User: The target is a SpoIIAA family protein from Shewanella: MITLTPQGNTLSVAGRLDAAVVKQLWPEVATLVPADTSCLDLRQLSYSDSAGVAFLLELWQRAHSRGQSITLMSPSPQLGKLIALYDLEAFFVEEA

The starting design is a 63-residue minibinder: MSEEEEREKRRAWFRFVKSELEGIRRLKEEFGLSEEEYRELTLLFVENLARIRRRIREYFRRR

This is the structural model for those sequences.
């Protein structure tokens, strides 16, 4: 189960993002990120598998395709291992 | 390998991933794929990134 909480221009993603959650959410992927969002805060996303990574990239791609620039910020250490495995650091920003 | 060459390779990888995600979405739209089929193709692509990246790293170690 995950929770998406908008606060200003940031969408906070909290919880666990596995294949079952991704399957449930995928039909809504085009509308999950509000149009005024510029940042997805991943600090509280405690677990992800490869399906979760695919979902995050899809959220990014869908926003990008409509002209919306978003930043995927502050991946947890567990997600960071997957990011490194897939060499996807360019999509993510560590907390400054 | 120079720092500039590393940045170039990271940019190329980023462009490759971005381009392929866009391509899968175009396939969905042009051929009327279901949301389930689209999700499965996208997951398949992401899962294969690790294999592709691992093989490239192995080639670099051989040099």
């Amino acid at each position: 189960m995950i929770t998406l909480t908008p606060q200003g221009n940031t969408l906070s993603v909290a919880g666990r993002l596995d294949a079952a959650v991704v399957k449930q959410l995928w039909p809504e992927v085009a509308t999950l990120v509000p149009a005024d969002t510029s940042c997805l805060d991943l600090r509280q996303l405690s677990y992800s598998d490869s399906a979760g990574v695919a979902f995050l990239l899809e959220l990014w791609q869908r926003a990008h395709s409509r002209g919306q620039s978003i930043t995927l910020m502050s991946p947890s250490p567990q997600l960071g291992k997957l990011i490194a495995l897939y060499d996807l650091e360019a999509f993510f920003v560590e907390e400054a | 390998m120079s720092e500039e060459e590393e940045r170039e390779k990271r940019r190329a990888w980023f462009r490759f991933v971005k381009s392929e995600l866009e391509g899968i979405r175009r396939l969905k739209e042009e051929f009327g794929l279901s949301e389930e089929e689209y999700r499965e193709l996208t997951l398949l692509f992401v899962e294969n990134l690790a294999r592709i990246r691992r093989r490239i790293r192995e080639y670099f170690r051989r040099r």

How does it sit?

Model: Two helices meet the target. On the first, binder Phe14 and Val17 cover a hydrophobic patch around target Trp60, Leu88 and Phe91. The second runs from target Trp26 past Ala54 to Tyr86 and the loop residue Asp87. All structures and outcomes here are predictions, with no affinity measurements behind them.

User: What about Lys18→Val + Leu43→His? Lys18 rests on target Trp60, Leu43 on target Ser50 and Ala51.

Model: The modelled interface improves, and this becomes the working design. Val18 touches target Trp60 and Phe91, while His43 hydrogen-bonds to target Ser50 and the Ala51 backbone. Either the nonpolar packing or the new bonds could explain the gain.

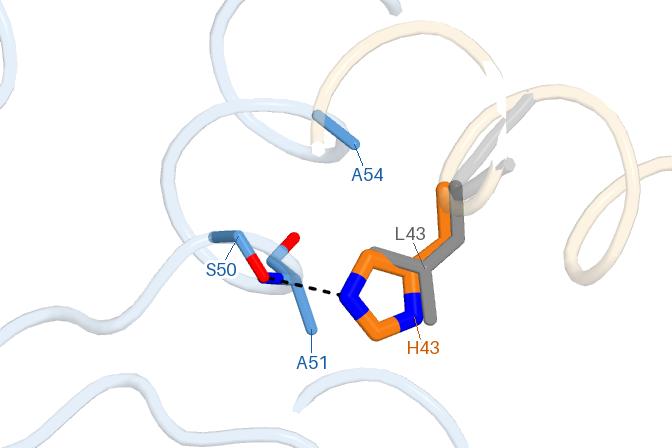
Leu43→His beside target Ser50, Ala51 and Ala54, with the old side chain gray, the new orange and target residues blue. These views use one predicted model apiece and draw its polar contacts as dashes; the discussion ignores those that don't recur across predictions.

User: And Val17→Ser + Leu49→Arg? Both touch target Leu88; Val17 also meets target Phe91, and Leu49 target Tyr86.

Model: The modelled interface deteriorates sharply. Ser17 keeps only Phe91, and Arg49 only Leu88. Polar side chains probably suit this greasy patch poorly.

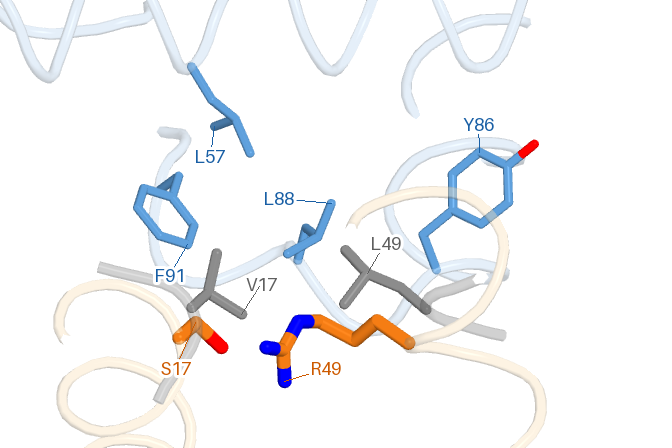
Val17→Ser + Leu49→Arg near target Tyr86, Leu88 and Phe91.

User: Lys9→Tyr + Arg53→Lys? Lys9 has no stable partner; Arg53 forms a salt bridge with target Asp87.

Model: This improves the modelled interface, so both swaps join the working design. Tyr9 hydrogen-bonds to Asp87; Lys53 keeps the bridge and bonds to the target backbone at Ala84 and Leu85. Together they may secure the loop region.

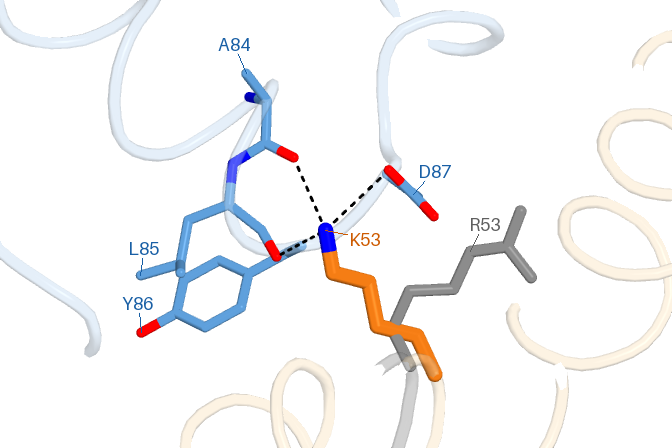
Arg53→Lys beside target Ala84, Leu85 and Asp87.

User: Trp13→Tyr + Glu35→Asp? Trp13 bonds to the backbone of target Tyr86 and Asp87, and Glu35 to target Trp26.

Model: The modelled interface holds level, and neither swap is kept. Tyr13 trades the Asp87 bond for packing against Tyr86, and Asp35 retains only a backbone bond. These similar side chains seem adequate substitutes.

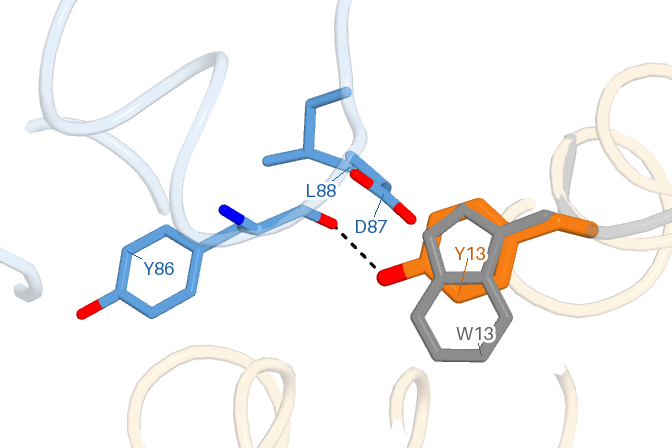
Trp13→Tyr near target Tyr86, Asp87 and Leu88.

User: Phe14→Met + Val18→Lys? Both currently lie against target Trp60 and Phe91.

Model: A large deterioration follows in the model. Both positions lose Trp60, and Lys18 bonds to target His64 instead. Uncovering the aromatic patch is the likely cost.

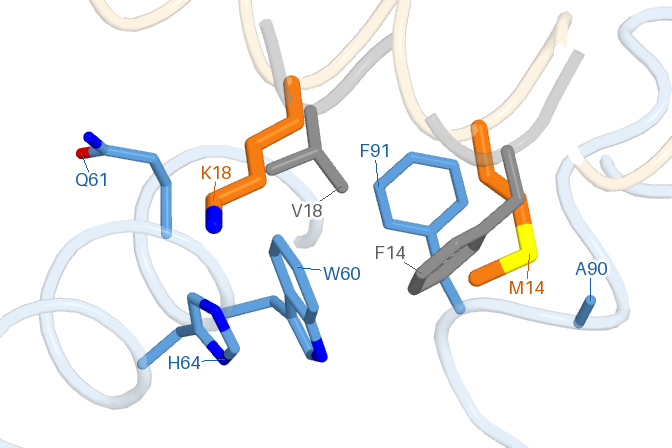
Phe14→Met + Val18→Lys near target Trp60, His64 and Phe91.

User: Arg25→Trp + Lys53→Tyr? Arg25 sits near the similarly charged target Arg62; Lys53 pairs with target Asp87.

Model: The modelled interface deteriorates severely, with no reliable placement of the binder. Tyrosine cannot form the salt bridge, which may matter, but there are no contacts to interpret.

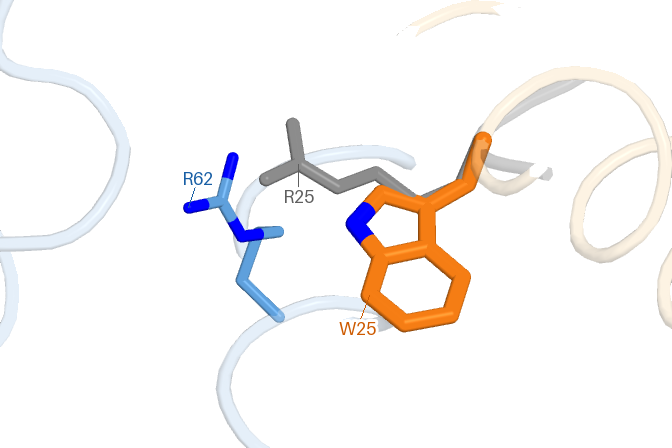
Arg25→Trp near target Arg62, overlaid on the working design's pose.

User: His43→Leu + Ala50→Val? His43 bonds to target Ser50 and Ala51; binder Ala50 touches target Leu85 and Tyr86.

Model: Little changes in the model, and the working design stays. Both positions keep their packing, though the histidine's hydrogen bonds go, suggesting those bonds are dispensable.

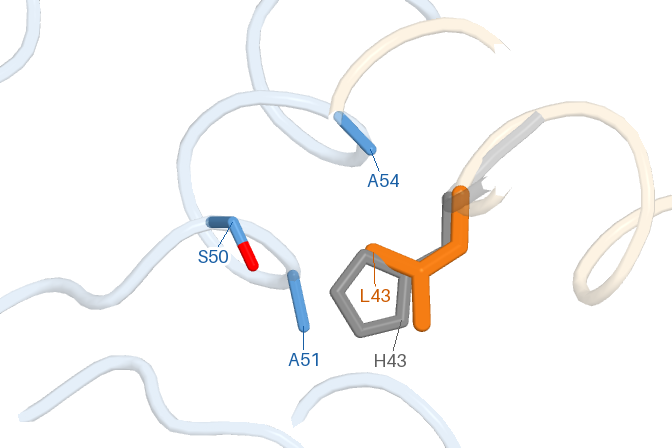
His43→Leu beside target Ser50, Ala51 and Ala54.

User: Val17→Arg + Leu49→Glu, at the pair flanking target Leu88?

Model: The modelled interface deteriorates greatly, and the binder's position becomes uncertain. Burying charges against a nonpolar surface is probably too costly.

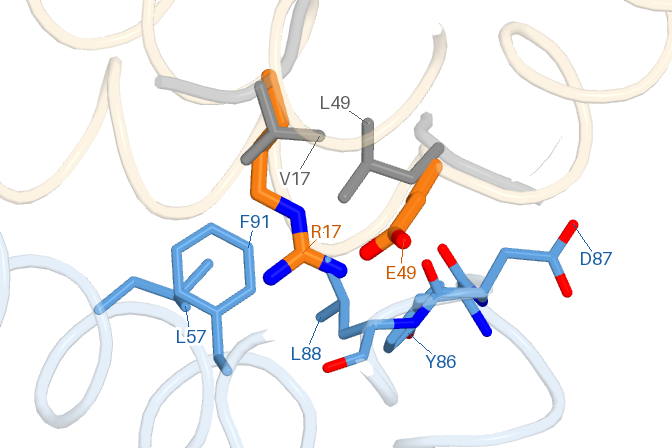
Val17→Arg + Leu49→Glu near target Leu88 and Phe91, overlaid on the working design's pose.

User: Leu21→Gln + Lys53→Glu? Leu21 touches target Gln61, and Lys53 bridges to target Asp87.

Model: The prediction deteriorates steeply, yielding no dependable arrangement. Glu53 may repel Asp87, although the more polar Gln21 could contribute.

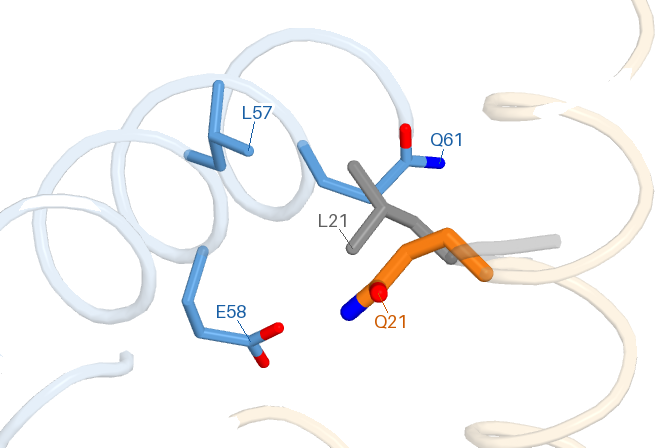
Leu21→Gln near target Leu57, Glu58 and Gln61, overlaid on the working design's pose.

User: Trp13→Ile + His43→Thr? Trp13 bonds to the target backbone around Asp87, His43 to target Ser50 and Ala51.

Model: Here the modelled interface deteriorates markedly. Ile13 only grazes Asp87, and Thr43 keeps just the packing against Ala51. Smaller, branched side chains may leave both sites underfilled.

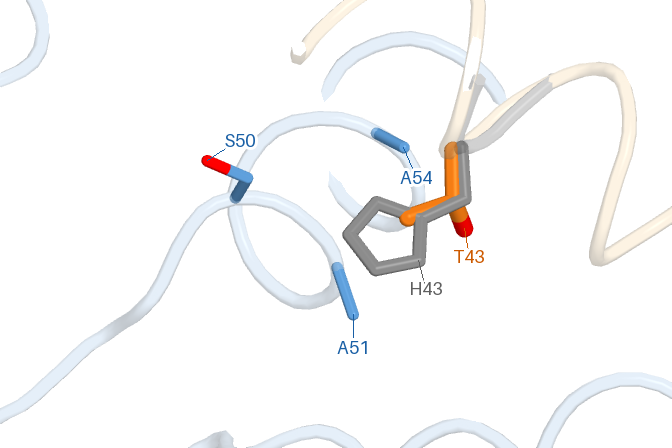
His43→Thr beside target Ser50, Ala51 and Ala54.

User: Phe14→Tyr + Val46→Phe? Phe14 contacts target Trp60, Ala90 and Phe91; Val46 contacts target Val53, Ala54 and Tyr86.

Model: The modelled interface deteriorates. Tyr14 keeps the same partners, while Phe46 exchanges Tyr86 for target Leu57 and Leu88. The contacts offer no clear explanation; crowding or a buried hydroxyl is possible.

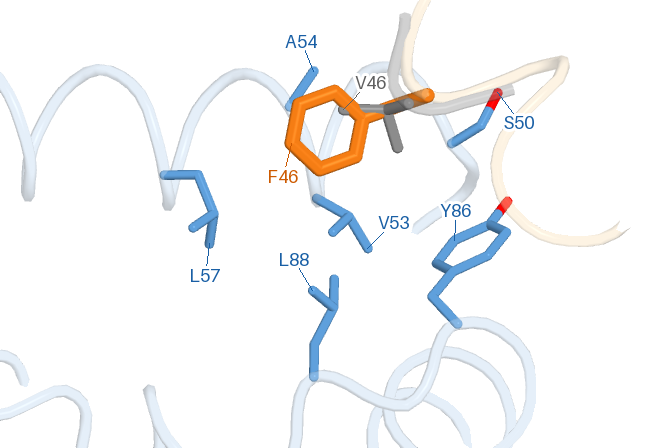
Val46→Phe among target Val53, Ala54, Leu57 and Leu88.

User: Trp13→Phe + His43→Leu? The current residues hydrogen-bond around target Asp87 and Ser50, respectively.

Model: The modelled interface is essentially unchanged, and the variant is set aside. Both lose their hydrogen bonds but keep their packing, so filling these sites appears to matter more.

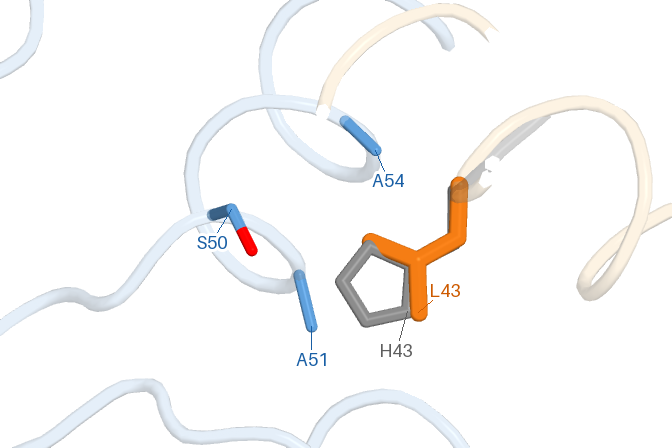
His43→Leu near target Ser50, Ala51 and Ala54.

User: Val17→Ala + Leu49→Phe? The present pair covers target Tyr86, Leu88 and Phe91.

Model: The model shows a large deterioration. Ala17 loses Leu88, while Phe49 still meets Tyr86 and Leu88. Extra bulk on one helix apparently cannot offset a gap on the other.

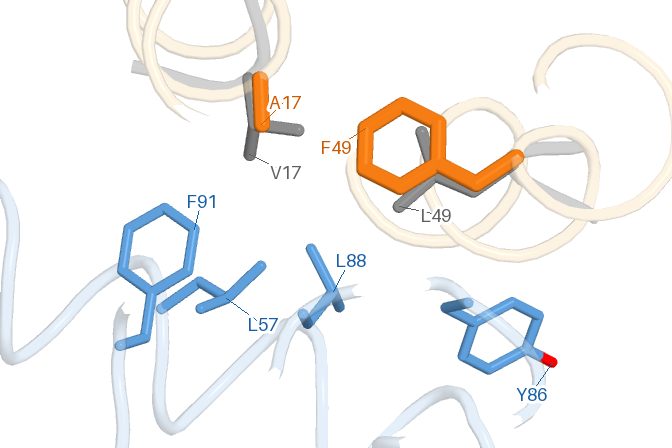
Val17→Ala + Leu49→Phe near target Tyr86, Leu88 and Phe91.

User: Phe14→Met + Leu49→Val? Phe14 sits by target Trp60, Ala90 and Phe91, Leu49 by target Tyr86 and Leu88.

Model: The modelled interface deteriorates heavily. Met14 keeps its neighbours, but Val49 no longer reaches Leu88. The shorter reach, the missing ring or both could be responsible.

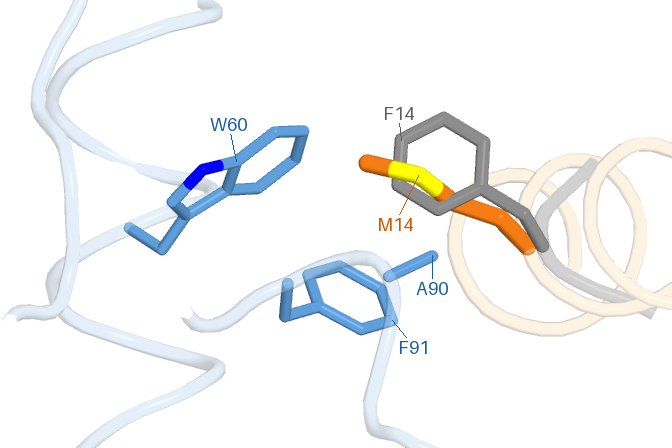
Phe14→Met beside target Trp60, Ala90 and Phe91.

User: Val46→Ala + Lys53→Gly? Val46 meets target Val53, Ala54 and Tyr86; Lys53 holds target Asp87 and the nearby backbone.

Model: Deterioration in the model is severe. Ala46 retains only Ala54, and Gly53 hardly reaches Asp87. Lost packing and polar bonds probably add up, and glycine may also loosen the helix.

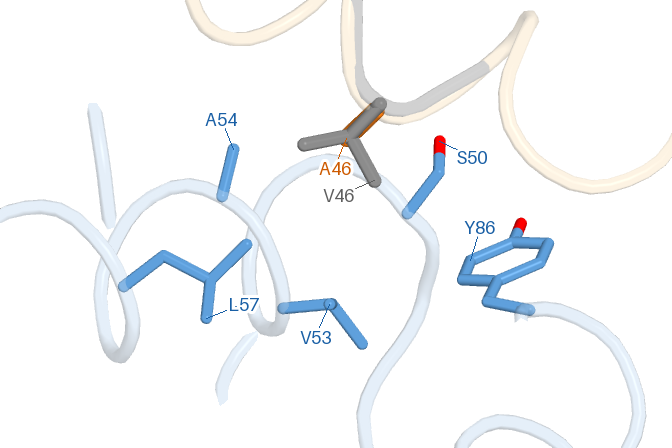
Val46→Ala near target Val53, Ala54 and Tyr86.

User: Phe14→Tyr + Val17→Glu, where both now touch target Phe91?

Model: The modelled interface deteriorates drastically, leaving no trustworthy binding geometry. A charge facing target Leu88 and Phe91 is a plausible cause, though its effect is not isolated.

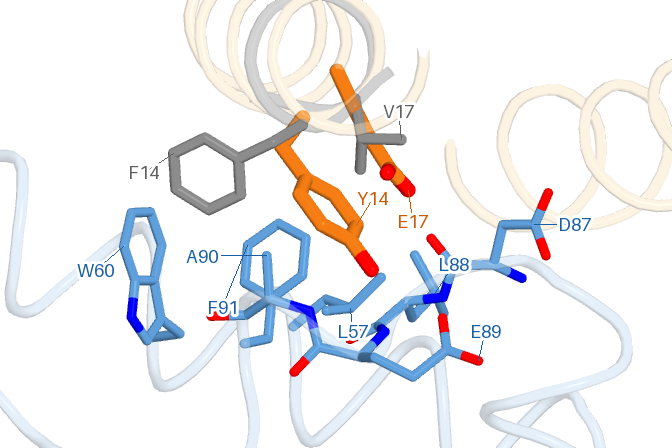
Phe14→Tyr + Val17→Glu near target Trp60, Leu88 and Phe91, overlaid on the working design's pose.

User: Arg39→Tyr + Thr42→Phe? Both touch target Trp26, and Arg39 also lies against target Val22 and the positively charged Lys23.

Model: This variant's modelled interface deteriorates. Tyr39 keeps those partners without the like charge, and Phe42 adds target Ala54, Leu57 and Glu58. These apparent gains leave the result unexplained.

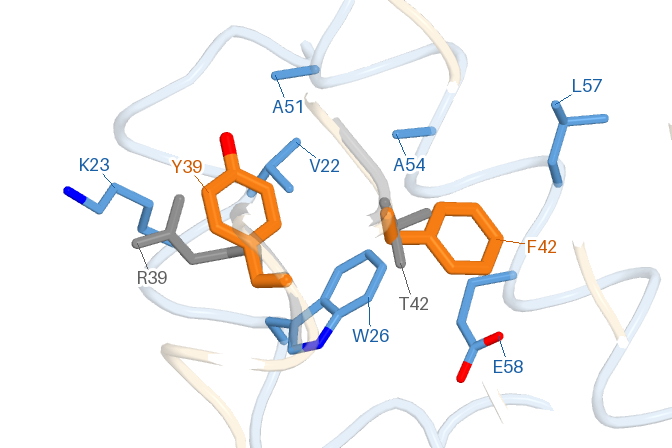
Arg39→Tyr + Thr42→Phe near target Lys23, Trp26 and Leu57.

User: Glu47→His + Leu49→Met? Glu47 skims target Ser50 and Tyr86; Leu49 rests on target Tyr86 and Leu88.

Model: The modelled interface stays about even, so the working design stands. His47 remains peripheral, and Met49 keeps both partners, probably because it is long, flexible and nonpolar.

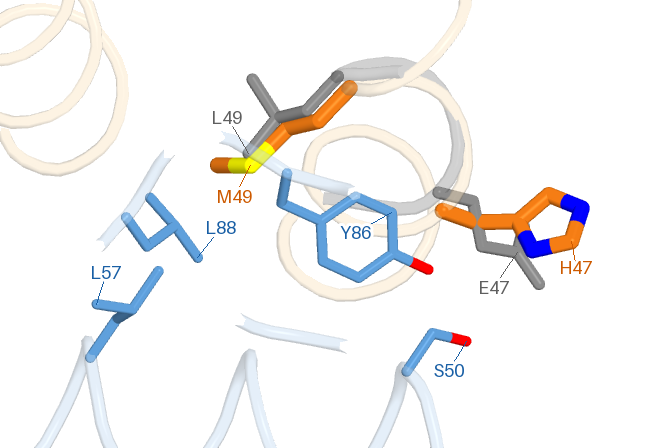
Glu47→His + Leu49→Met near target Ser50, Tyr86 and Leu88.

User: Tyr9→Trp + Glu22→Asn? Tyr9 bonds to and lies against target Asp87; Glu22 brushes target Gln61.

Model: With these swaps the modelled interface deteriorates. Trp9 keeps the bond but loses the packing; Asn22 bonds to Gln61, which binder Leu21 no longer touches. The lost packing may outweigh the new bond.

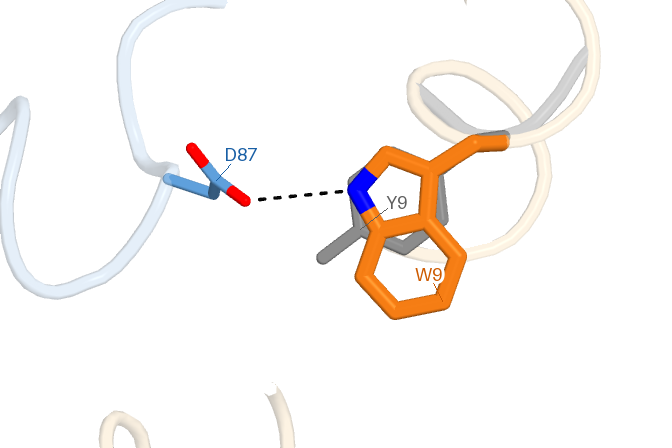
Tyr9→Trp beside target Asp87.

User: Which design comes out best overall?

Model: The one carrying Lys9→Tyr + Lys18→Val + Leu43→His + Arg53→Lys, whose interface is confidently predicted and greatly improved over the start: MSEEEEREYRRAWFRFVVSELEGIRRLKEEFGLSEEEYRELTHLFVENLARIKRRIREYFRRR

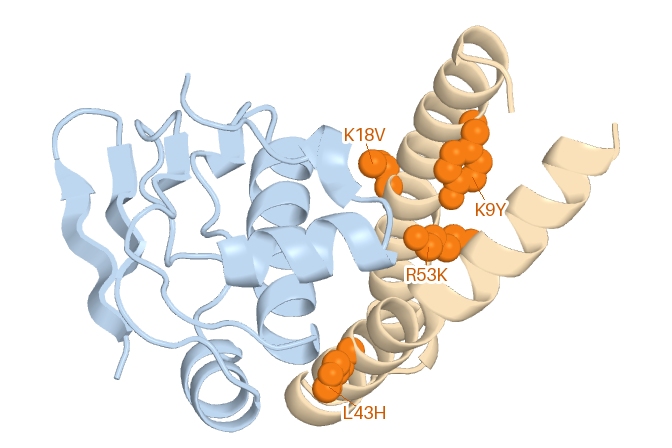
The final complex, with the target pale blue, the binder pale orange and side chains changed from the start as orange spheres.

User: What does this target want from a binder?

Model: The predictions favor a closely fitted nonpolar core: binder Phe14, Val17 and Val18 over target Trp60, Leu88 and Phe91, valine at binder position 46, and leucine or methionine at 49. Around target Asp87, they favor binder Tyr9, an aromatic ring at 13 and the positive Lys53. Binder position 43 accepts histidine or leucine, both of which cover target Ser50 and Ala51.

They disfavor polar or charged residues at binder positions 17 and 49, shrinking the core side chains, losing the positive charge at 53, and large rings at 42 or 46. Because the swaps come in pairs, each single-position preference remains an inference.